# Mutations in a minibinder against an Actinomycetes DUF4240 domain-containing protein

Target, a DUF4240 domain-containing protein from Actinomycetes: MMPSDFWSVIGSNVITSRADVTAALDRVEQRLRELDPPDLVAFEGQLDQNLDALDLSSLASIPVELAGGLVLEQTTDHFLYARCACLLAGRETARSVLEESERFSDFVAPALQSAESLLYLARKEYEKRTGEPMS

Starting binder: MIEELVEEIIRSLKKEVGSQDEEDIRRRFEGLLRSKEGAPRAAVLRRAFKGFTEDQLAEVAFMLEVLMELED

Here is the predicted structure of the unmutated complex.
């Protein structure tokens, strides 16, 4: 299979739990295995572009509500991982968050931070295929 | 100010895991905060907080991350 764009590799996924994040990451990883090394580089570039598009103070300022009642601000790293979780949900979700920032609150739960792995999937596959790190 | 946030974190964790002693939670959390290695790996968290669910461990990791960012 040769997905022609970023969102074809991401797909559309329900992202409400750690298990949902794991399942979405597995699907993305499987699709990335179908890509040739130049397309893995293209995916990485598109990932960076979509993460940059979500790098907005209105999203970064959304608080994290913990189960015990404590409310904390996102850290720089947490905000990056929350954006990864948002992207894993798919194109329509990412678009809706840009239009209505409160929807981003669905992605700030600490349980979803395993979405961080999205940052590394294409690089790992590239190195596996070529024996070289992706620059 | 850091000390006050640590106390709020301990109280929050005690509410989540009511069966565990607050001083044990404090000792384990403060031990991780003082670690030289930065953010602890998942295996370290599971060992330090036996009985916590994976979601609770994710919250601990985030709380540590918040405190580490404040120290920087």
């Amino acid at each position: 299979m040769m997905p022609s764009d970023f969102w074809s590799v991401i797909g559309s996924n329900v992202i409400t739990s750690r298990a949902d994040v794991t399942a979405a990451l597995d699907r993305v990883e499987q699709r990335l295995r179908e890509l040739d090394p130049p397309d893995l580089v293209a995916f990485e570039g598109q990932l960076d572009q979509n993460l940059d598009a979500l790098d907005l103070s209105s999203l970064a300022s959304i608080p994290v509500e913990l189960a015990g009642g404590l409310v904390l601000e996102q850290t720089t790293d947490h905000f990056l991982y929350a954006r990864c979780a948002c992207l894993l949900a798919g194109r329509e979700t990412a678009r809706s968050v840009l239009e209505e920032s409160e929807r981003f609150s669905d992605f700030v739960a600490p349980a979803l931070q395993s979405a961080e792995s999205l940052l590394y999937l294409a690089r790992k596959e590239y190195e596996k295929r070529t024996g070289e790190p992706m620059s | 100010m850091i000390e006050e946030l640590v106390e709020e974190i301990i109280r929050s964790l005690k509410k989540e895991v009511g069966s565990q002693d607050e001083e044990d939670i404090r000792r384990r959390f403060e031990g991780l905060l003082r670690s030289k290695e930065g953010a602890p790996r998942a295996a370290v968290l599971r060992r330090a907080f036996k009985g916590f669910t994976e979601d609770q461990l994710a919250e601990v990791a985030f709380m540590l991350e918040v405190l580490m960012e404040l120290e920087d």

All structures and binding effects described here were computed, and none was measured.

## F62G, E65L and E69D

In binder helix 4, F62 lay against target V64, L66, L72, Q74, H78 and P110. Binder E65 hydrogen-bonded to target T75 near the like-charged D77, and binder E69 to target T76. Predicted binding regressed sharply from the starting design, which remained the incumbent. The variant could not be placed reliably on the target. Losing the aromatic ring was a plausible cause, although the mutations were not separated.

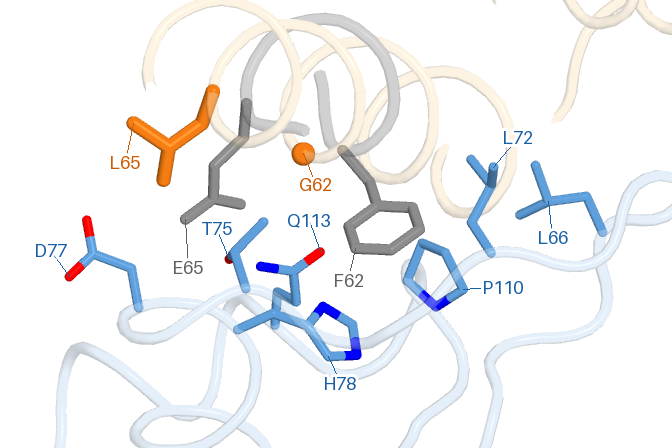
F62G and E65L overlaid on the incumbent's pose near target L66, T75 and H78, with old side chains gray, new ones orange and target residues blue. Only one of the repeated predictions is pictured each time, with dashes for its possible hydrogen bonds; the text counts only contacts that most of the models share.

## A58F, E59V and E69N

Binder A58 touched target P110, binder E59 met target L66, P110 and the A67 backbone, and binder E69 engaged target T75 and T76. The computed verdict was an equivalent binder, and the incumbent stayed. F58 spread across target R18, P110, Q113 and S114, whereas V59 kept only target P110 and N69 grazed target T75. Added packing may have offset the lost hydrogen bonds.

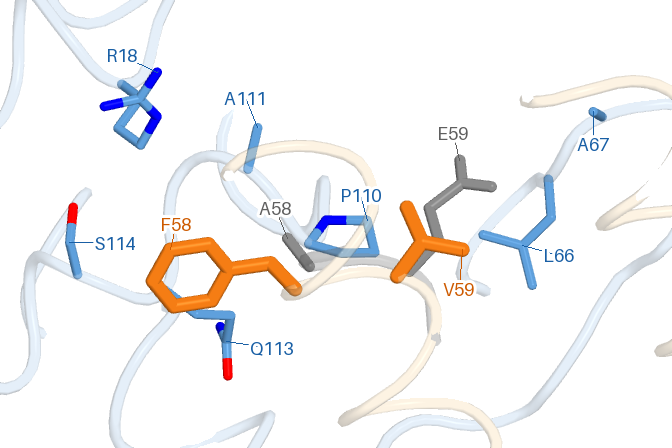
A58F and E59V with target R18, L66, P110 and Q113.

## E16N and E69H

In binder helix 1, E16 rested on target A67 and G68, while binder E69 hydrogen-bonded to target T76. Binding was expected to be on par with the incumbent's, and neither mutation was kept. N16 retained target A67, and H69 touched target T75 without bonding to T76, suggesting that those bonds were dispensable.

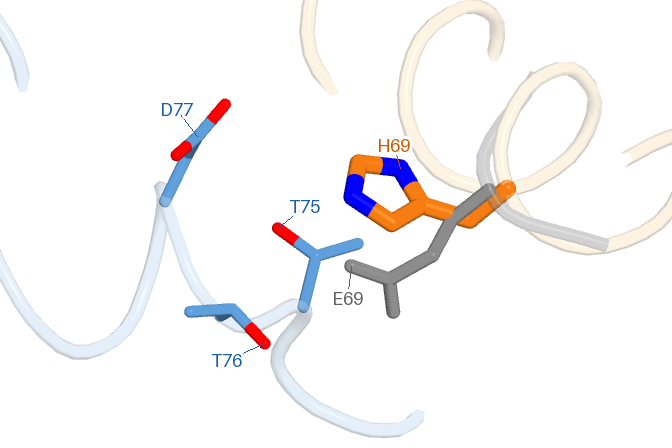
E69H with target T75, T76 and D77.

## P40K, R41D and E71M

Binder P40 and R41, in a loop, and E71, in helix 4, had no persistent target contact. The prediction was an improvement, and this variant became the incumbent. The new residues also stayed off the target. Elsewhere, the binder A58 backbone gained a hydrogen bond to target Q113, and binder E16 left target G68. The effect may have been indirect, as the contacts singled out no mutation.

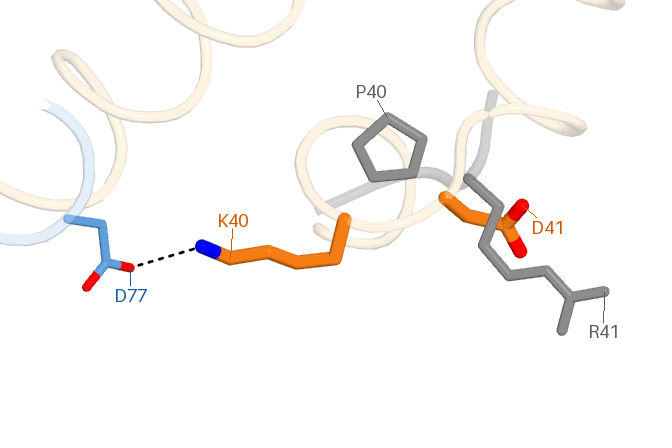
P40K and R41D with target D77.

## L5Y and F62R

Binder L5, in helix 1, grazed target L72, and binder F62 occupied the patch around target V64, L66 and L72. The modelled verdict was a severely impaired binder, which was discarded. No reliable complex emerged, probably because a charged arginine suited this largely nonpolar patch poorly, though L5Y may have contributed.

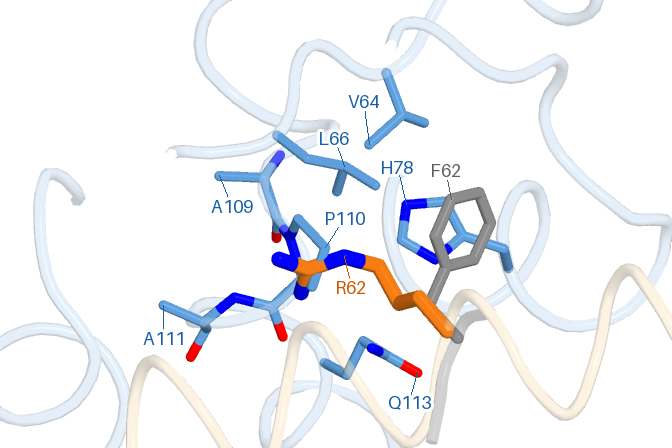
F62R overlaid on the incumbent's pose near target V64, L66, H78 and P110.

## L5V, E16D and A58M

Binder L5 brushed target L72, binder E16 touched target A67, and binder A58 engaged target P110 and Q113. Binding was expected to be weaker than the incumbent's, and the variant was dropped. V5 made no lasting contact, and D16 kept target A67. M58 covered target R18, P110, A111, Q113 and S114 but lost the backbone hydrogen bond, while binder F62 left target Q74. Bulk at position 58 seemed an insufficient explanation, since phenylalanine had been tolerated.

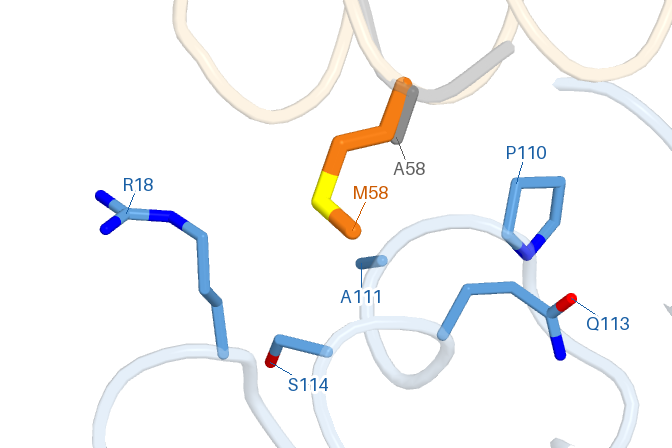
A58M with target R18, P110, A111, Q113 and S114.

## E16K, D55K and M63Q

Binder E16 touched target A67. In helix 4, binder D55 lightly met target R18 and A111, and binder M63 leaned on target L66. The prediction was a large regression, leaving the incumbent in place. No dependable binding mode was found. Lysine near target R18 may have been repelled, and polar glutamine may have covered target L66 poorly.

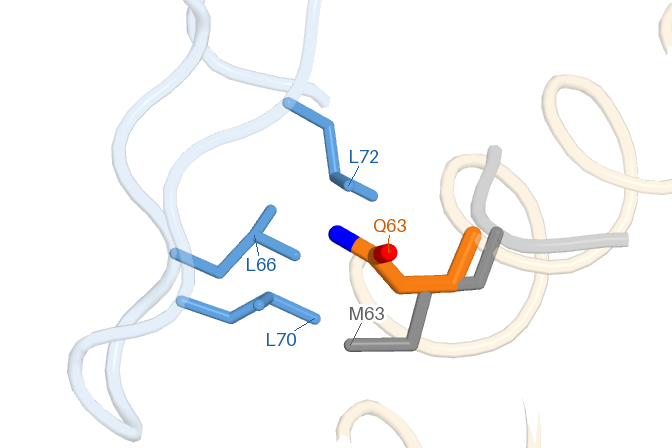
M63Q overlaid on the incumbent's pose near target L66, L70 and L72.

## E8L, E16W and F62Y

Binder E8 and E16 touched target L70 and A67, respectively, and binder F62 filled the nonpolar patch. The computed verdict was a greatly impaired binder, which was not retained. L8 and W16 kept the same partners. Y62 hydrogen-bonded to the target E73 and T75 backbones but left L66 and Q74, and binder A58 lost its bond to target Q113. The hydroxyl may have drawn the ring out of position, although its effect was not isolated.

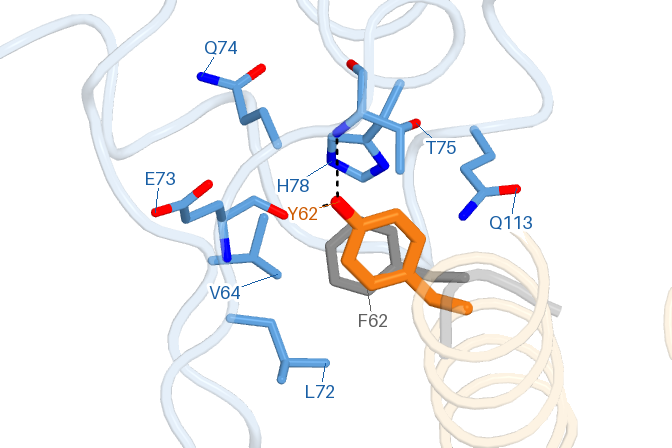
F62Y with target V64, L72, E73, T75 and H78.

## E16Y and A58H

Binder E16 contacted target A67, and binder A58 engaged target P110 and Q113. Expected binding matched that of the incumbent, which was retained. Y16 reached target A67 and G68, while H58 touched target P110 and A111 without the Q113 bond. Both positions apparently had room for a ring but drew no net benefit.

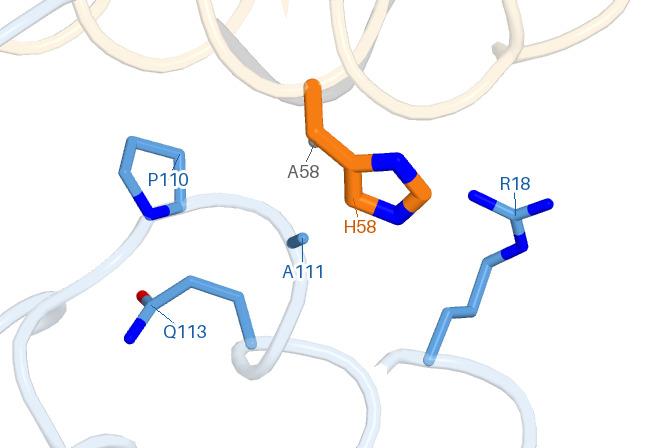
A58H with target R18, P110, A111 and Q113.

## K15R and G18P

Binder K15, in helix 1, rested on target G68, while binder G18, in the following loop, had no lasting contact. Predicted binding improved, making this variant the incumbent. Binder R15 and E16 both now hydrogen-bonded to the target G68 backbone, and P18 stayed off the target. Arginine's guanidinium group suits an exposed carbonyl, and proline may have stiffened the loop; either could have helped.

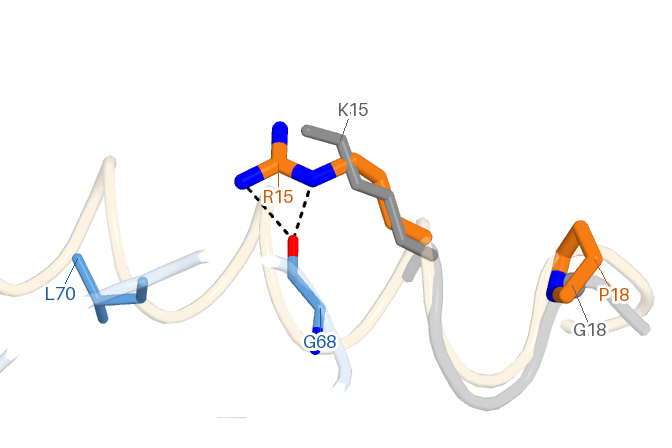
K15R and G18P with target G68 and L70.

## E16A, Q20Y and E23D

Binder E16 touched target A67 and bonded to the G68 backbone; binder Q20 (loop) and E23 (helix 2) lay outside the interface. The modelled verdict was an equivalent binder, and nothing was carried forward. A16 kept only target A67, and binder A58 lost its bond to target Q113. New packing, including binder V66 against target L72, may have compensated.

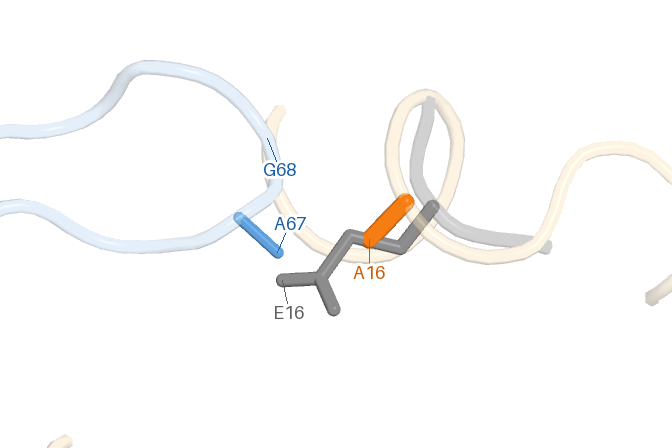
E16A with target A67 and G68.

## R15K, E16I and E65K

Binder R15 and E16 bonded to the target G68 backbone, and binder E65 to target T75. Binding was expected to be weaker than the incumbent's, so the variant was set aside. All these bonds disappeared: K15 and K65 only skimmed their partners, and I16 touched target A67. A looser hold on both target loop segments was a likely reason. Placing a positive charge near target D77 brought no evident rescue.

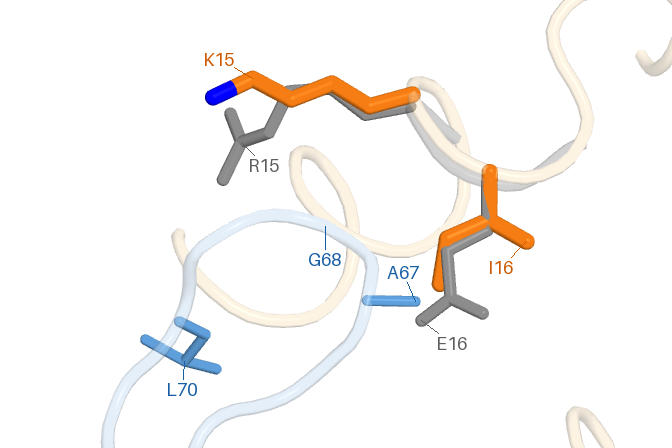
R15K and E16I with target A67, G68 and L70.

## E16I, E59L and E65L

Binder E16 and E59 hydrogen-bonded to the target G68 and A67 backbones, respectively, and binder E65 to target T75. The prediction was a steep regression, and the incumbent stood. The variant had no trustworthy placement. Nonpolar residues had been tolerated at positions 16 and 59, so E65L or the combined loss of polar contacts may have been responsible.

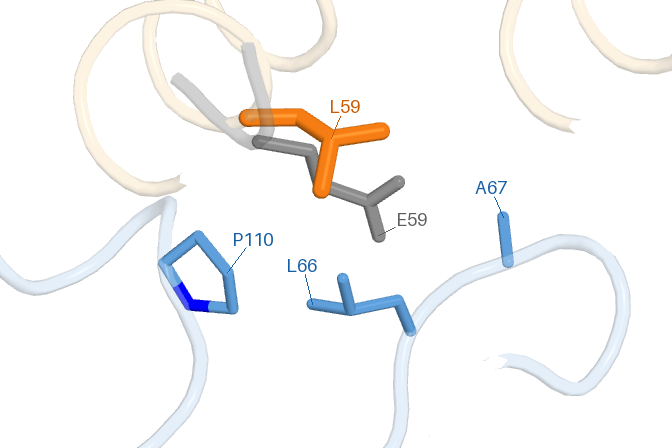
E59L with target L66, A67 and P110.

## E16A and V66D

Binder E16 engaged target A67 and G68, and binder V66, in helix 4, sat against target T75. The computed verdict was a strongly impaired binder, which was rejected. A16 kept target A67, D66 met target L72 and T75, and binder A58 and E69 lost their hydrogen bonds to the target. Because E16A had been tolerated earlier, the likelier cause was a carboxylate pressed against leucine, where shedding water is costly.

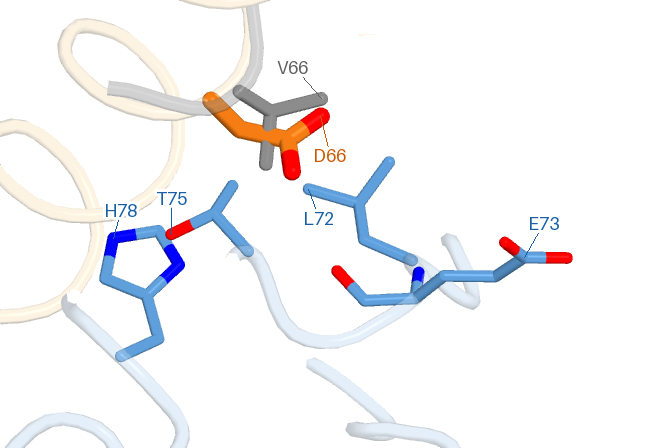
V66D with target L72, E73, T75 and H78.

## E16A and R28G

Binder E16 contacted target A67 and G68, whereas binder R28, in helix 2, had no regular target partner. Binding was expected to be level with the incumbent's, and neither mutation was adopted. A16 again kept only target A67, reinforcing the inference that the glutamate's hydrogen bond contributed little.

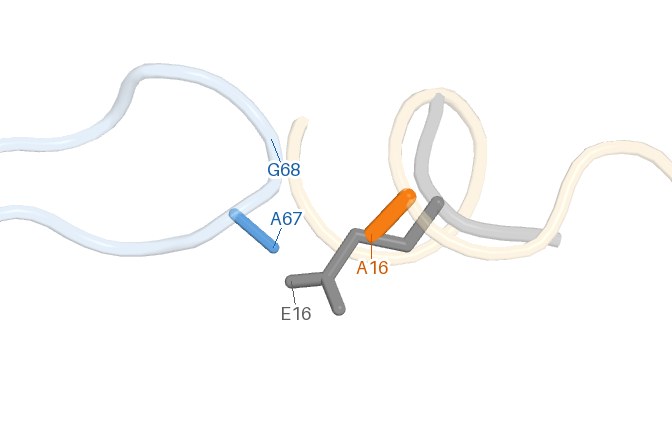
E16A beside target A67 and G68.

## E3A and M63L

Binder E3, in helix 1, lay away from the interface, and binder M63 touched target L66. Predicted binding was essentially unchanged, so the incumbent remained. L63 preserved the contact, and binder V66 gained target L72. Another nonpolar side chain of similar size apparently sufficed at position 63.

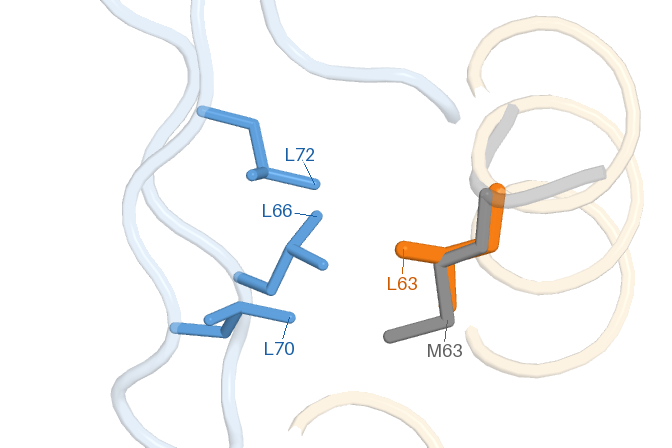
M63L with target L66, L70 and L72.

## S12M and F62L

Binder S12, in helix 1, touched target L70, and binder F62 spanned the nonpolar patch. The modelled verdict was a heavily impaired binder, which was not kept. M12 reached target L66, G68 and L70, but L62 retained only target V64, L72 and H78. Binder R15 lost target G68, while binder D55 gained a salt bridge to target R18. Leucine probably underfilled the patch, and methionine may have disturbed the target loop.

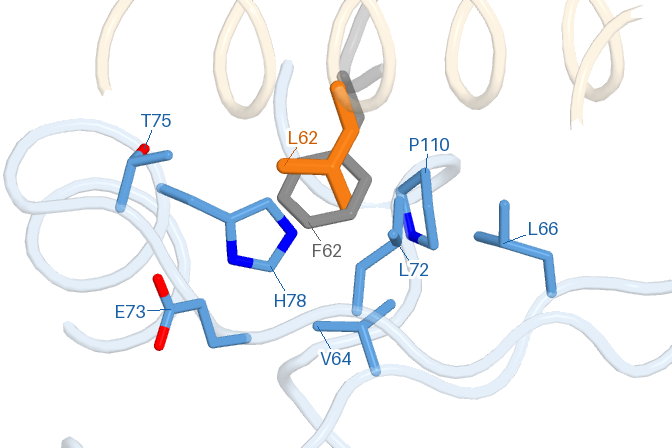
F62L with target V64, L66, L72, H78 and P110.

## The design carrying K15R, G18P, P40K, R41D and E71M

The best design combined these mutations and was predicted, in a confidently modelled complex, to bind far better than the starting binder.

Final sequence: MIEELVEEIIRSLKREVPSQDEEDIRRRFEGLLRSKEGAKDAAVLRRAFKGFTEDQLAEVAFMLEVLMELMD

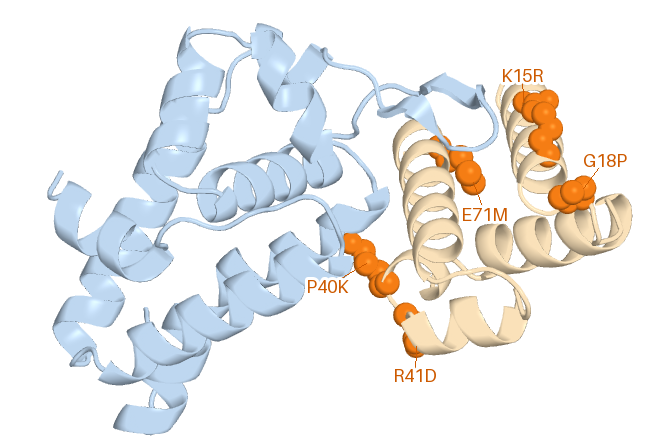
The final complex, with the target pale blue, the binder pale orange and side chains differing from the start as orange spheres.

## What the predictions favored

The predictions favored an interface centered on binder helix 4, with F62 against target V64, L66, L72, Q74, H78 and P110. Every variant placing glycine, arginine, tyrosine or leucine there fared far worse, although each carried other mutations. Nonpolar neighbors appeared to suit this core: methionine or leucine at binder position 63, and valine at 66.

Around the core, the favored design used polar side chains, with binder R15 bonding to the target G68 backbone, binder E59 to the target A67 backbone and binder E65 to target T75. R15 arrived with P18, and K40, D41 and M71 helped as a group without lasting target contact. Binder positions 16, 58, 59 and 69 each accepted some substitutions without net gain.

The changes to avoid, as far as combined mutations could show, were replacing binder F62, putting polar or charged residues at 63 or 66, placing lysine near target R18, and removing hydrogen bonds at E65 and the target A67–G68 segment together.